An aspartate on one helix of a Bacillota esterase sat in the middle of this site, flanked by glutamates and held by the second binding loop (CDR2) of a nanobody. All the structures were modeled, so every effect on binding below should be read as a prediction, not a measurement.

The target esterase: MDKSEVNNELPSNYEQLKISANRTSNWRERLDAVEELGQWKNKQTIDVLTHRMNNDAVSKVQEAAFRKLKEFGEDIQLPPRKKGELIKGVTKILVRIKKSLPEGHSFEEFKEKLKKMRLDVYDTYEGEKGADFDQWLENTWASLSRR

The starting nanobody: QVQLQESGGGLVQPGGSLRLSCAASGGTFDSFSMSWVRQAPGEGREWVSSIFLYTGKAFYADSVKGRFTIARDNVKNTLYLLMDSLKSDDTAVYYCAKKGYDARSGWYTHWGQGTQVTVSS

Here is the predicted structure of the unmutated complex.
């Protein structure tokens, strides 16, 4: 009923929200942006939310976008998660990081190097694995080729 | 129902500083961000600043960027706006606002009663 709430409107910070929704190295920032954009039903926000729902590697962000689109009344289905690596080539990336460290380095040194050199990889797997992230990463690190 | 109460406004000279507070009670802050909005006499409402729920990332209108700082204290359930280098153009009633959605009513905004900021030489 109140036309000022509905209409034409992008939030005043829409461009900043769009940048945050597409932030590759910060899934929490994407989640915050999805939650905010989901308070503004219009063509532009629907497009951004649909992109997150279809393409985000982190389930929490994908599901939040889906929930907001359902609240908008969109006739949509949550896409199934694709099988395979969250980031293509992640094993090669992790091997290269391990090789860049001195022999005998610790897991903590590996974790810090990964975070420094490929924050996008770190952030994505941290977001998707949640509480299991450290154990998964340590197990993966221990199994990587030393050559 | 969430109730919002702003305070901290007053009369200040150009170049001065104020800290506004917005206390929240009687409701949930769960999934919504909080904002400061201002309204000068005879004008529409102008968004001033917002803060993200999870990351705490802050956003500012160009007119206040570099001069104002939004902050949130989740323990005290209080939103702040620190205003520095105030100009006469900052004179307005300042509101904190929370948006919500209700399936029956649709989108709605909770407003506080506002606090007056007057910047005059």
């Amino acid at each position: 009923m109140d036309k000022s709430e509905v209409n034409n409107e992008l939030p005043s910070n829409y461009e900043q929200l769009k940048i945050s929704a597409n932030r590759t190295s910060n899934w929490r920032e994407r989640l915050d942006a999805v939650e905010e954009l989901g308070q503004w039903k219009n063509k532009q926000t629907i497009d951004v939310l649909t992109h997150r729902m279809n393409n985000d590697a982190v389930s929490k962000v994908q599901e939040a976008a889906f929930r907001k689109l359902k609240e908008f009344g969109e006739d949509i289905q949550l896409p199934p998660r694709k099988k395979g690596e969250l980031i293509k080539g992640v094993t090669k990336i992790l091997v290269r990081i391990k090789k860049s460290l001195p022999e005998g380095h610790s897991f903590e040194e590996f974790k810090e190097k990964l975070k420094k050199m490929r924050l996008d990889v770190y952030d994505t797997y941290e977001g998707e694995k949640g509480a299991d992230f450290d154990q998964w990463l340590e197990n993966t690190w221990a199994s990587l080729s030393r050559r | 129902q969430v109730q919002l109460q702003e305070s901290g406004g007053g009369l200040v000279q150009p170049g001065g500083s104020l800290r506004l507070s917005c206390a929240a009670s009687g409701g949930t802050f769960d999934s919504f961000s909080m904002s400061w909005v201002r309204q000068a006499p005879g004008e529409g409402r102008e968004w001033v600043s917002s803060i993200f729920l999870y990351t705490g990332k802050a956003f500012y209108a160009d007119s206040v960027k570099g001069r104002f700082t939004i902050a949130r204290d989740n323990v005290k359930n209080t939103l702040y706006l620190l205003m520095d280098s105030l100009k006469s153009d900052d004179t307005a009633v300042y509101y904190c606002a929370k948006k919500g959605y209700d399936a029956r009513s649709g989108w709605y905004t909770h407003w506080g009663q506002g606090t007056q900021v007057t910047v005059s030489s």

Numbering is sequential along each chain, without an antibody scheme. The aspartate was target Asp32, which hydrogen-bonded with binder Tyr54 and Thr55 and had binder Phe52 lying against it. Nearby, binder Lys57 formed a salt bridge with target Glu29. In CDR3, Lys99 rested on target Gln39 and Trp40, and Trp107 met the same end of the site. Each mutant was compared with its parent, the best design up to that point, and all substitutions were in the binder.

The first mutant was Gly56→Tyr + Trp107→Ser. Gly56, in CDR2, had only grazed target Asp32, while Trp107 had covered target Gly38, Gln39 and Phe72. The pair underperformed badly in silico and was dropped. No reliable pose emerged. A tyrosine may have crowded the CDR2 turn, or serine may have given up too much contact surface, but the two could not be separated.

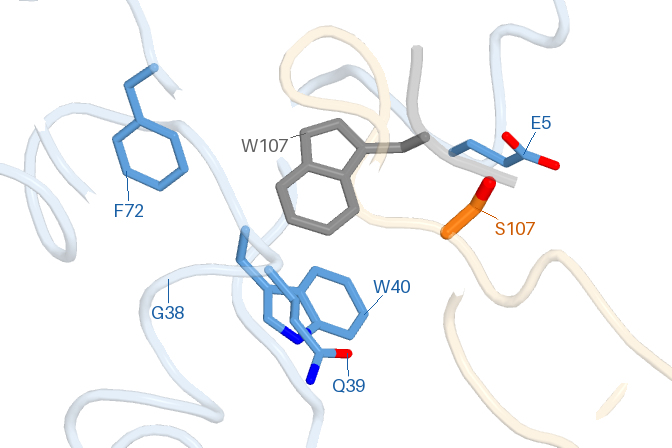
Trp107→Ser laid onto the parent's pose, with the old side chain gray, the new one orange, and target residues including Gly38, Gln39 and Phe72 blue. These views use one predicted model apiece and draw its polar contacts as dashes; the discussion ignores those that don't recur across predictions.

Ser31→Thr + Thr55→Ser changed a CDR1 serine with no lasting contact and a CDR2 threonine that had leaned on target Arg28 and Glu29 while hydrogen-bonding to Asp32. This mutant outperformed the parent in silico and replaced it. Ser55 kept all the threonine's contacts, but the nanobody shifted: its Tyr54 reached target Arg28, and its Lys99 paired with target Glu36. Framework Trp47 left target Ser12 and Asn13, and binder Phe52 left target Ala33. Removing a methyl group perhaps let CDR2 settle differently, though neither substitution was tested alone.

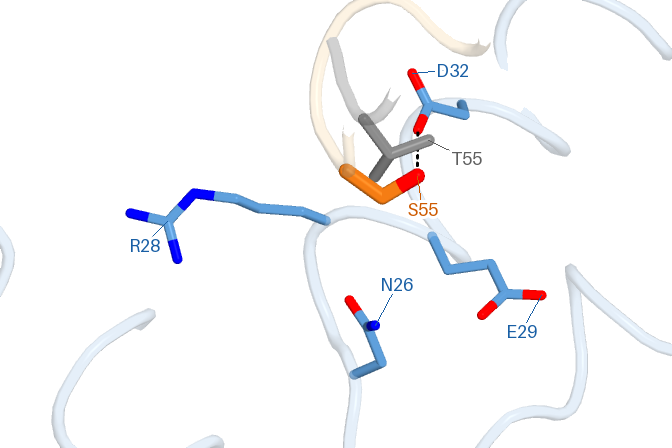
Thr55→Ser beside target Asn26, Arg28, Glu29 and Asp32.

Lys99→Arg replaced the CDR3 lysine that now formed the salt bridge to target Glu36. The substitution was expected to reduce affinity and was not kept. Arginine preserved the bridge and also lay against Glu36 as the pose moved, so the contacts did not explain the loss.

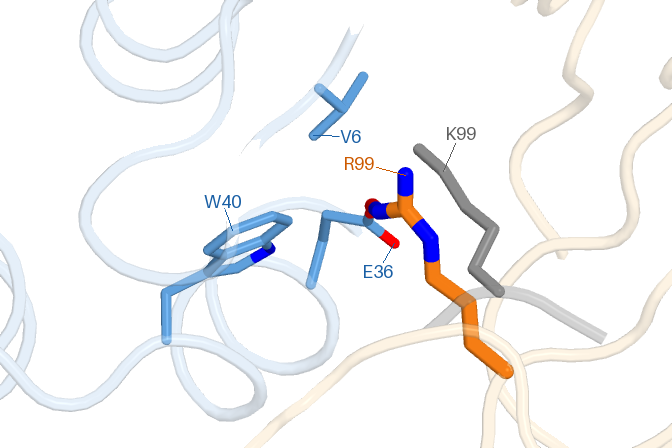
Lys99→Arg near target Val6, Glu36 and Trp40, with the parent laid onto the mutant's pose.

In Phe52→Glu, the CDR2 ring being replaced had nestled against target Leu17, Ser20, Glu29 and Asp32. Predicted affinity fell steeply, and the parent stayed. The complex could not be modeled with confidence. The likely cost was the loss of a broad nonpolar face, perhaps compounded by placing a carboxylate among the target's acids.

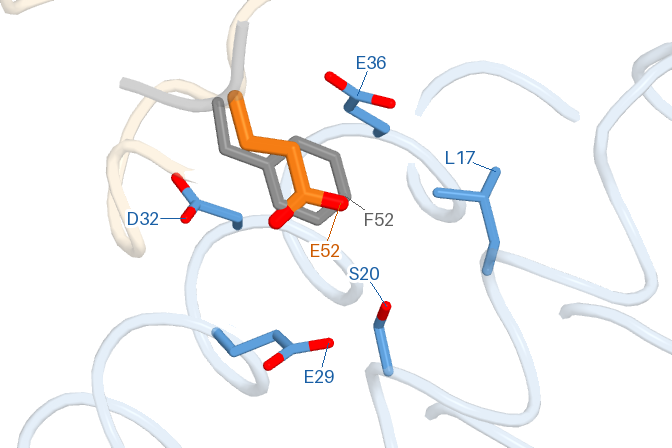
Phe52→Glu laid onto the parent's pose, among target Leu17, Ser20, Glu29, Asp32 and Glu36.

Trp107→Tyr altered a CDR3 tryptophan that, in this parent, no longer held any steady contact. The mutant outperformed in silico and became the parent. With another shift in pose, Tyr107 came to rest on target Trp40. The smaller ring apparently found an aromatic partner that the bulkier indole had not engaged.

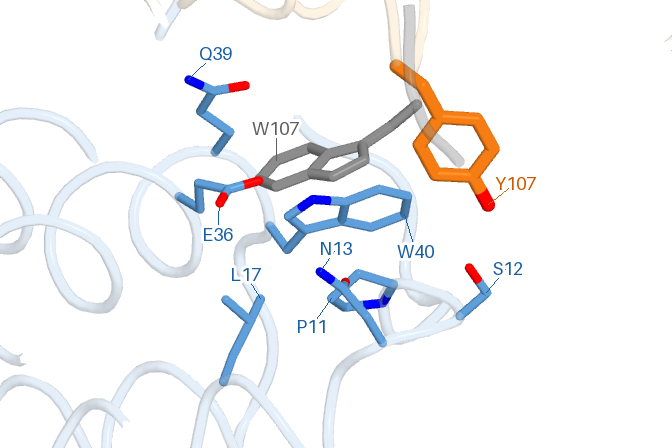
Trp107→Tyr with surrounding target residues, including Pro11, Glu36, Gln39 and Trp40.

Next came Leu53→Tyr, at a CDR2 position whose contact had been a backbone hydrogen bond to target Asp32. This substitution was expected to enhance affinity, and it was carried forward. Tyrosine made the same bond and added no other, leaving the gain without an evident cause at the interface.

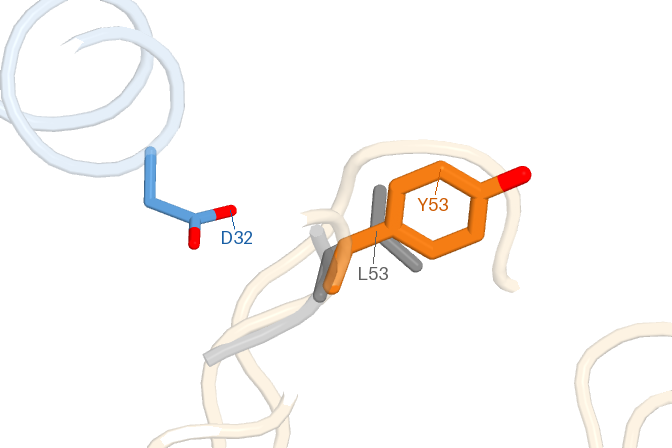
Leu53→Tyr next to target Asp32.

Tyr53→Arg + Tyr54→Arg exchanged neighboring CDR2 rings. Both residues had bonded to target Asp32 through the backbone, and Tyr54 had also lain across target Arg28, Leu31 and Asp32. In silico the pair underperformed, so the tyrosines remained. Both arginines formed salt bridges to target Glu35, and Arg54 added one to Asp32 while keeping the old contacts. As the pose moved, binder Phe52 gained target Ala33 and binder Gly100 bonded to target Gln39, but the backbone bond at 53 and the bridge from binder Lys57 to target Glu29 disappeared. The new ion pairs presumably did not repay what was lost, even on so acidic a surface.

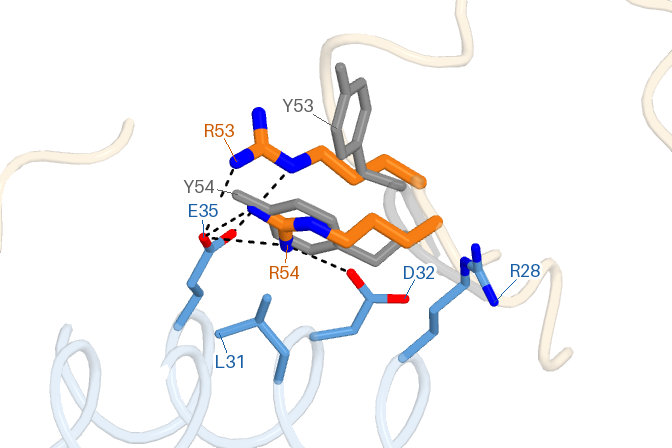
Tyr53→Arg + Tyr54→Arg facing target Arg28, Leu31, Asp32 and Glu35.

Lys99→Arg returned on the parent that now carried Tyr53 and Tyr107, where the lysine still paired with target Glu36. Predicted affinity was essentially unchanged, and lysine was retained. Arginine kept the bridge and hydrogen-bonded to target Ser12 and Asn13, while binder Tyr107 bonded to the backbone of target Leu10. These bonds may have done little more than replace bonds to water.

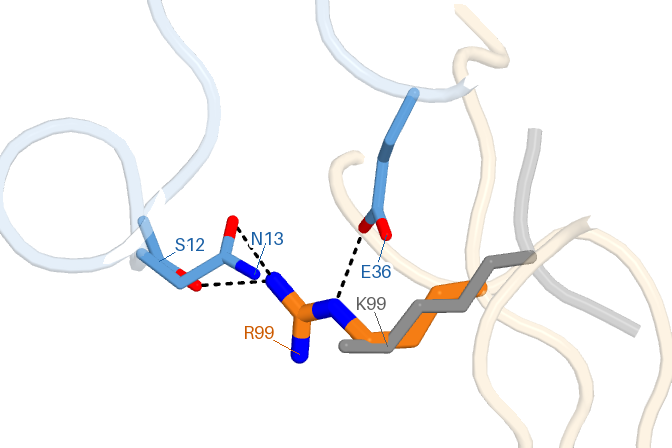
Lys99→Arg with target Ser12, Asn13 and Glu36.

Thr31→His + Tyr54→Glu involved a CDR1 threonine that had just brushed target Glu35 and the CDR2 tyrosine spanning target Arg28, Leu31 and Asp32. Together they were expected to reduce affinity, and both were set aside. His31 found no stable partner, whereas Glu54 kept the tyrosine's contacts. Binder Gly100 gained a backbone bond to target Gln39, but binder Tyr53 lost its own to Asp32. An acid beside Asp32 was plausibly a poor substitute for a ring, although the histidine may have contributed.

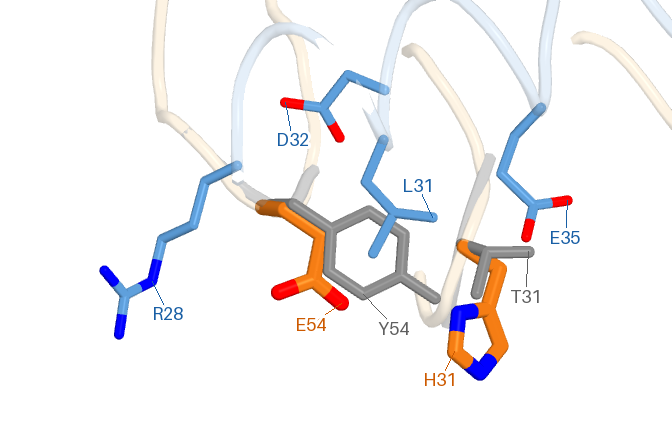
Thr31→His + Tyr54→Glu near target Arg28, Leu31, Asp32 and Glu35.

Ser55→Pro + Lys99→Phe changed the CDR2 serine, which had held target Asp32 through both backbone and side chain, and the CDR3 lysine bridging to target Glu36. The mutant underperformed by a wide margin in silico and was discarded. It gave no trustworthy pose. Proline has neither an amide hydrogen nor a hydroxyl to offer, and phenylalanine cannot form a salt bridge, so either could have been responsible.

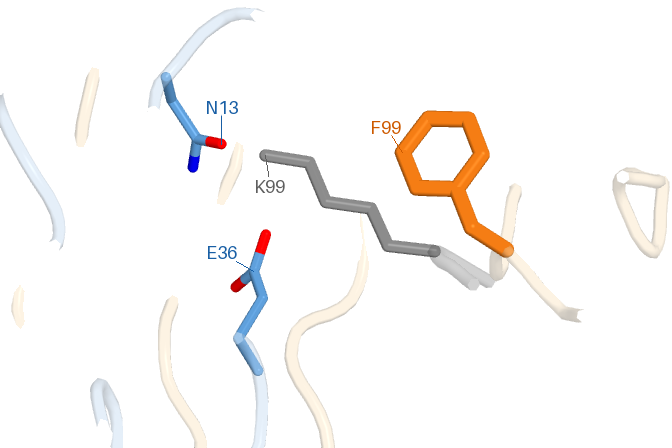
Lys99→Phe laid onto the parent's pose, near target Asn13 and Glu36.

Phe52→Ser put a small polar residue where the CDR2 ring had touched target Leu17, Glu29 and Asp32. The expected reduction in affinity was large, and phenylalanine stayed. The nanobody could not be placed convincingly. Since serine is neutral, this suggested that losing the ring was damaging even without charge repulsion.

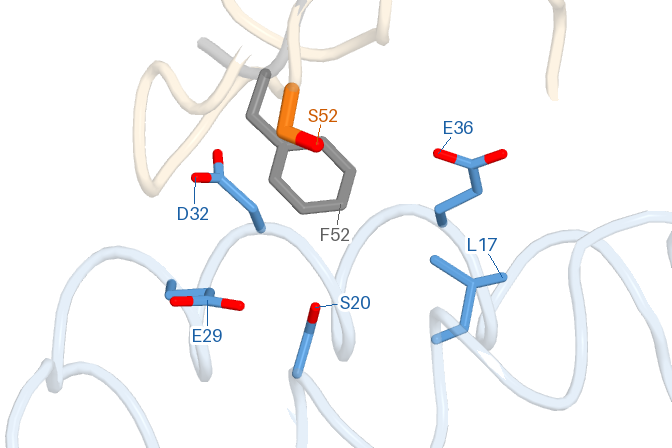
Phe52→Ser laid onto the parent's pose, with target Leu17, Ser20, Glu29, Asp32 and Glu36.

Ser55→Phe + Gly56→Ala enlarged adjacent CDR2 residues. The serine had sat against target Arg28 and Glu29 and bonded to Asp32, which the glycine only skimmed. This pair underperformed severely in silico and went no further. With no dependable pose, I could only infer that the turn had little room to spare, needed the hydroxyl, or relied on glycine's backbone freedom.

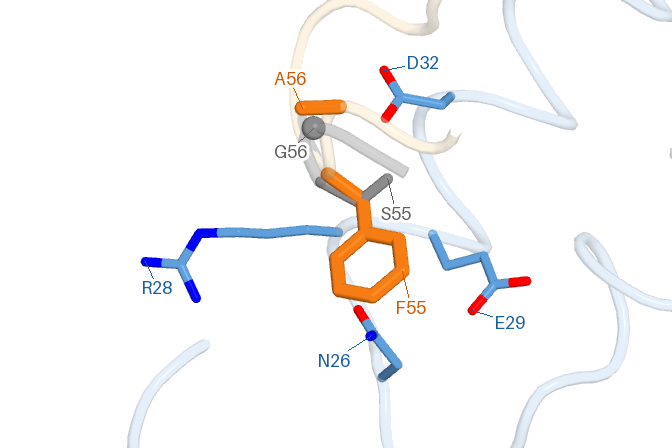
Ser55→Phe + Gly56→Ala laid onto the parent's pose, beside target Asn26, Arg28, Glu29 and Asp32.

Tyr101→Gln replaced a CDR3 ring that had rested on target Trp40. The mutant ran about level in silico, leaving the parent in place. Glutamine made only glancing contact with target Gln39, while binder Phe32 settled against target Glu35. The ring's contact seemed either dispensable or offset by this new one.

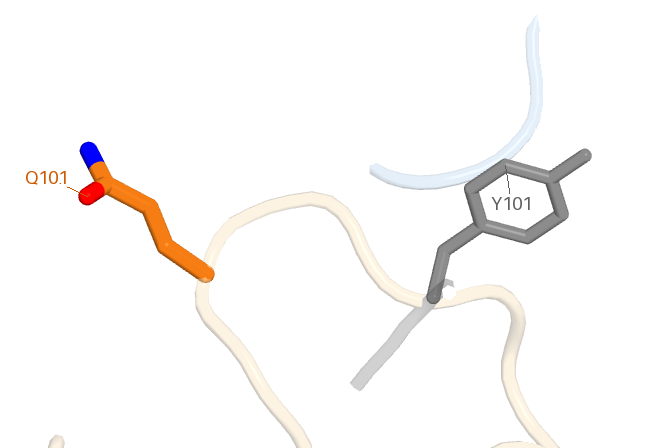
Tyr101→Gln with the parent laid onto the mutant's pose and no target residue close enough to draw.

Phe52→Arg introduced a positive charge where the CDR2 phenylalanine had met target Leu17, Glu29 and Asp32. It was expected to reduce affinity sharply and was not adopted. No credible pose was found despite the complementary charge. Acidic, small and basic replacements had now fared alike, which pointed to a need for the ring's shape and nonpolar surface.

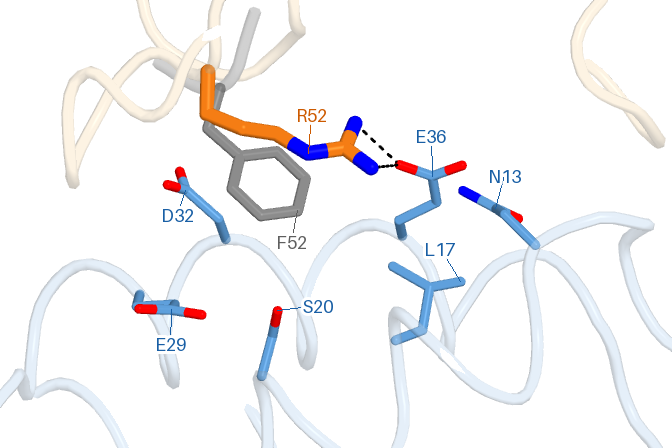
Phe52→Arg among target residues including Leu17, Ser20, Glu29 and Asp32.

In Ser33→Ile + Tyr107→Ile, the CDR1 serine had lightly touched target Glu36, and the CDR3 tyrosine had lain against target Pro11 and Trp40. The mutant underperformed in silico, and the parent stood. Ile33 merely grazed target Asn13 and Glu36, and Ile107 made no persistent contact. The shorter, branched side chain at 107 probably lacked the ring's reach, though losing the hydroxyl at 33 may also have mattered.

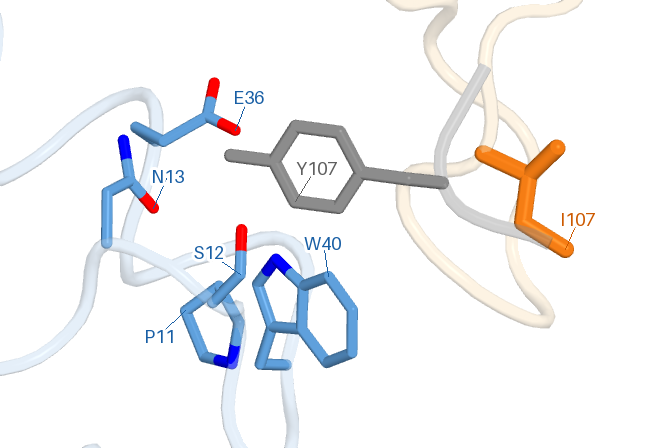
Tyr107→Ile near target Pro11, Ser12, Asn13, Glu36 and Trp40.

Lys99→Arg + Gly100→Ser changed the lysine paired with target Glu36 and its CDR3 neighbor, which had no regular contact. The combination outperformed the parent in silico and was kept. The pose shifted, and Arg99 gave up Glu36 to lie against and hydrogen-bond with target Gln39. Binder Ser33 gained a backbone bond to Glu36, and binder Tyr107 met Gln39 and bonded to target Lys68. Ser100 had no steady partner. Because arginine alone had made no difference on this parent, the serine probably mattered, perhaps by reshaping the loop, but whether it needed the arginine was untested.

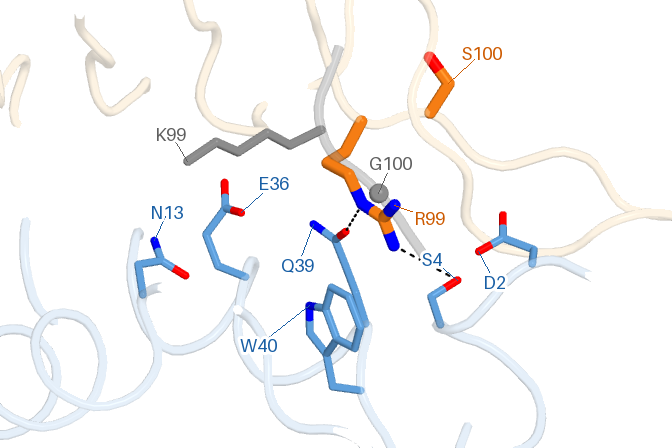
Lys99→Arg + Gly100→Ser with target residues including Asn13, Glu36, Gln39 and Trp40.

That mutant was the best of the series and far outperformed the starting nanobody in silico. It carried Ser31→Thr + Leu53→Tyr + Thr55→Ser + Lys99→Arg + Gly100→Ser + Trp107→Tyr, and its interface was modeled with confidence.

Its sequence: QVQLQESGGGLVQPGGSLRLSCAASGGTFDTFSMSWVRQAPGEGREWVSSIFYYSGKAFYADSVKGRFTIARDNVKNTLYLLMDSLKSDDTAVYYCAKRSYDARSGYYTHWGQGTQVTVSS

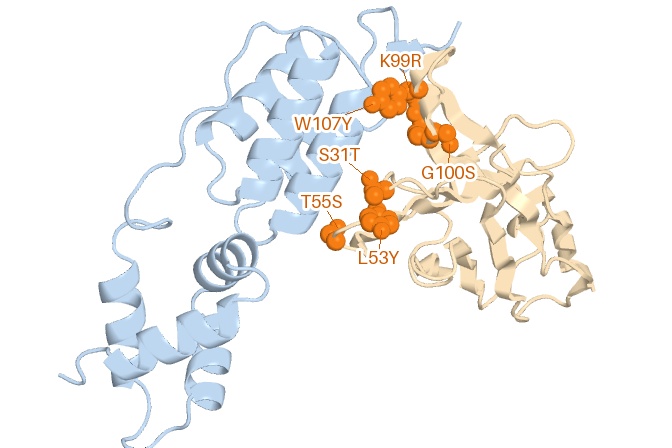
The whole final complex, with the target pale blue, the binder pale orange, and side chains that differ from the start as orange spheres.

Above all, the predictions favored a CDR2 fitted around target Asp32. That meant phenylalanine at binder position 52 against target Leu17 and Ser20, tyrosines at 53 and 54, and a small hydroxyl-bearing residue at 55, with the backbone of 53 to 55 hydrogen-bonding to the aspartate. Glycine looked safest at 56, although it was never changed alone. Around this core, binder Lys57 paired with target Glu29, binder Phe59 rested on target Gln16, binder Phe32 covered target Glu35 and Gln39, and binder Ser33 bonded to target Glu36.

In CDR3, the models preferred tyrosine at 107, whose ring lay on target Gln39 while it hydrogen-bonded to target Lys68 and Glu71. Arginine at 99 was favored only alongside serine at 100, and position 101 tolerated glutamine. The predictions argued against polar or charged replacements for Phe52 and, on the weaker evidence of paired substitutions, against charges at 53 and 54, proline or bulk at 55 and 56, and a nonaromatic residue at 107. Acidic as this site was, the models favored close-fitting rings and well-placed hydrogen bonds over added positive charge.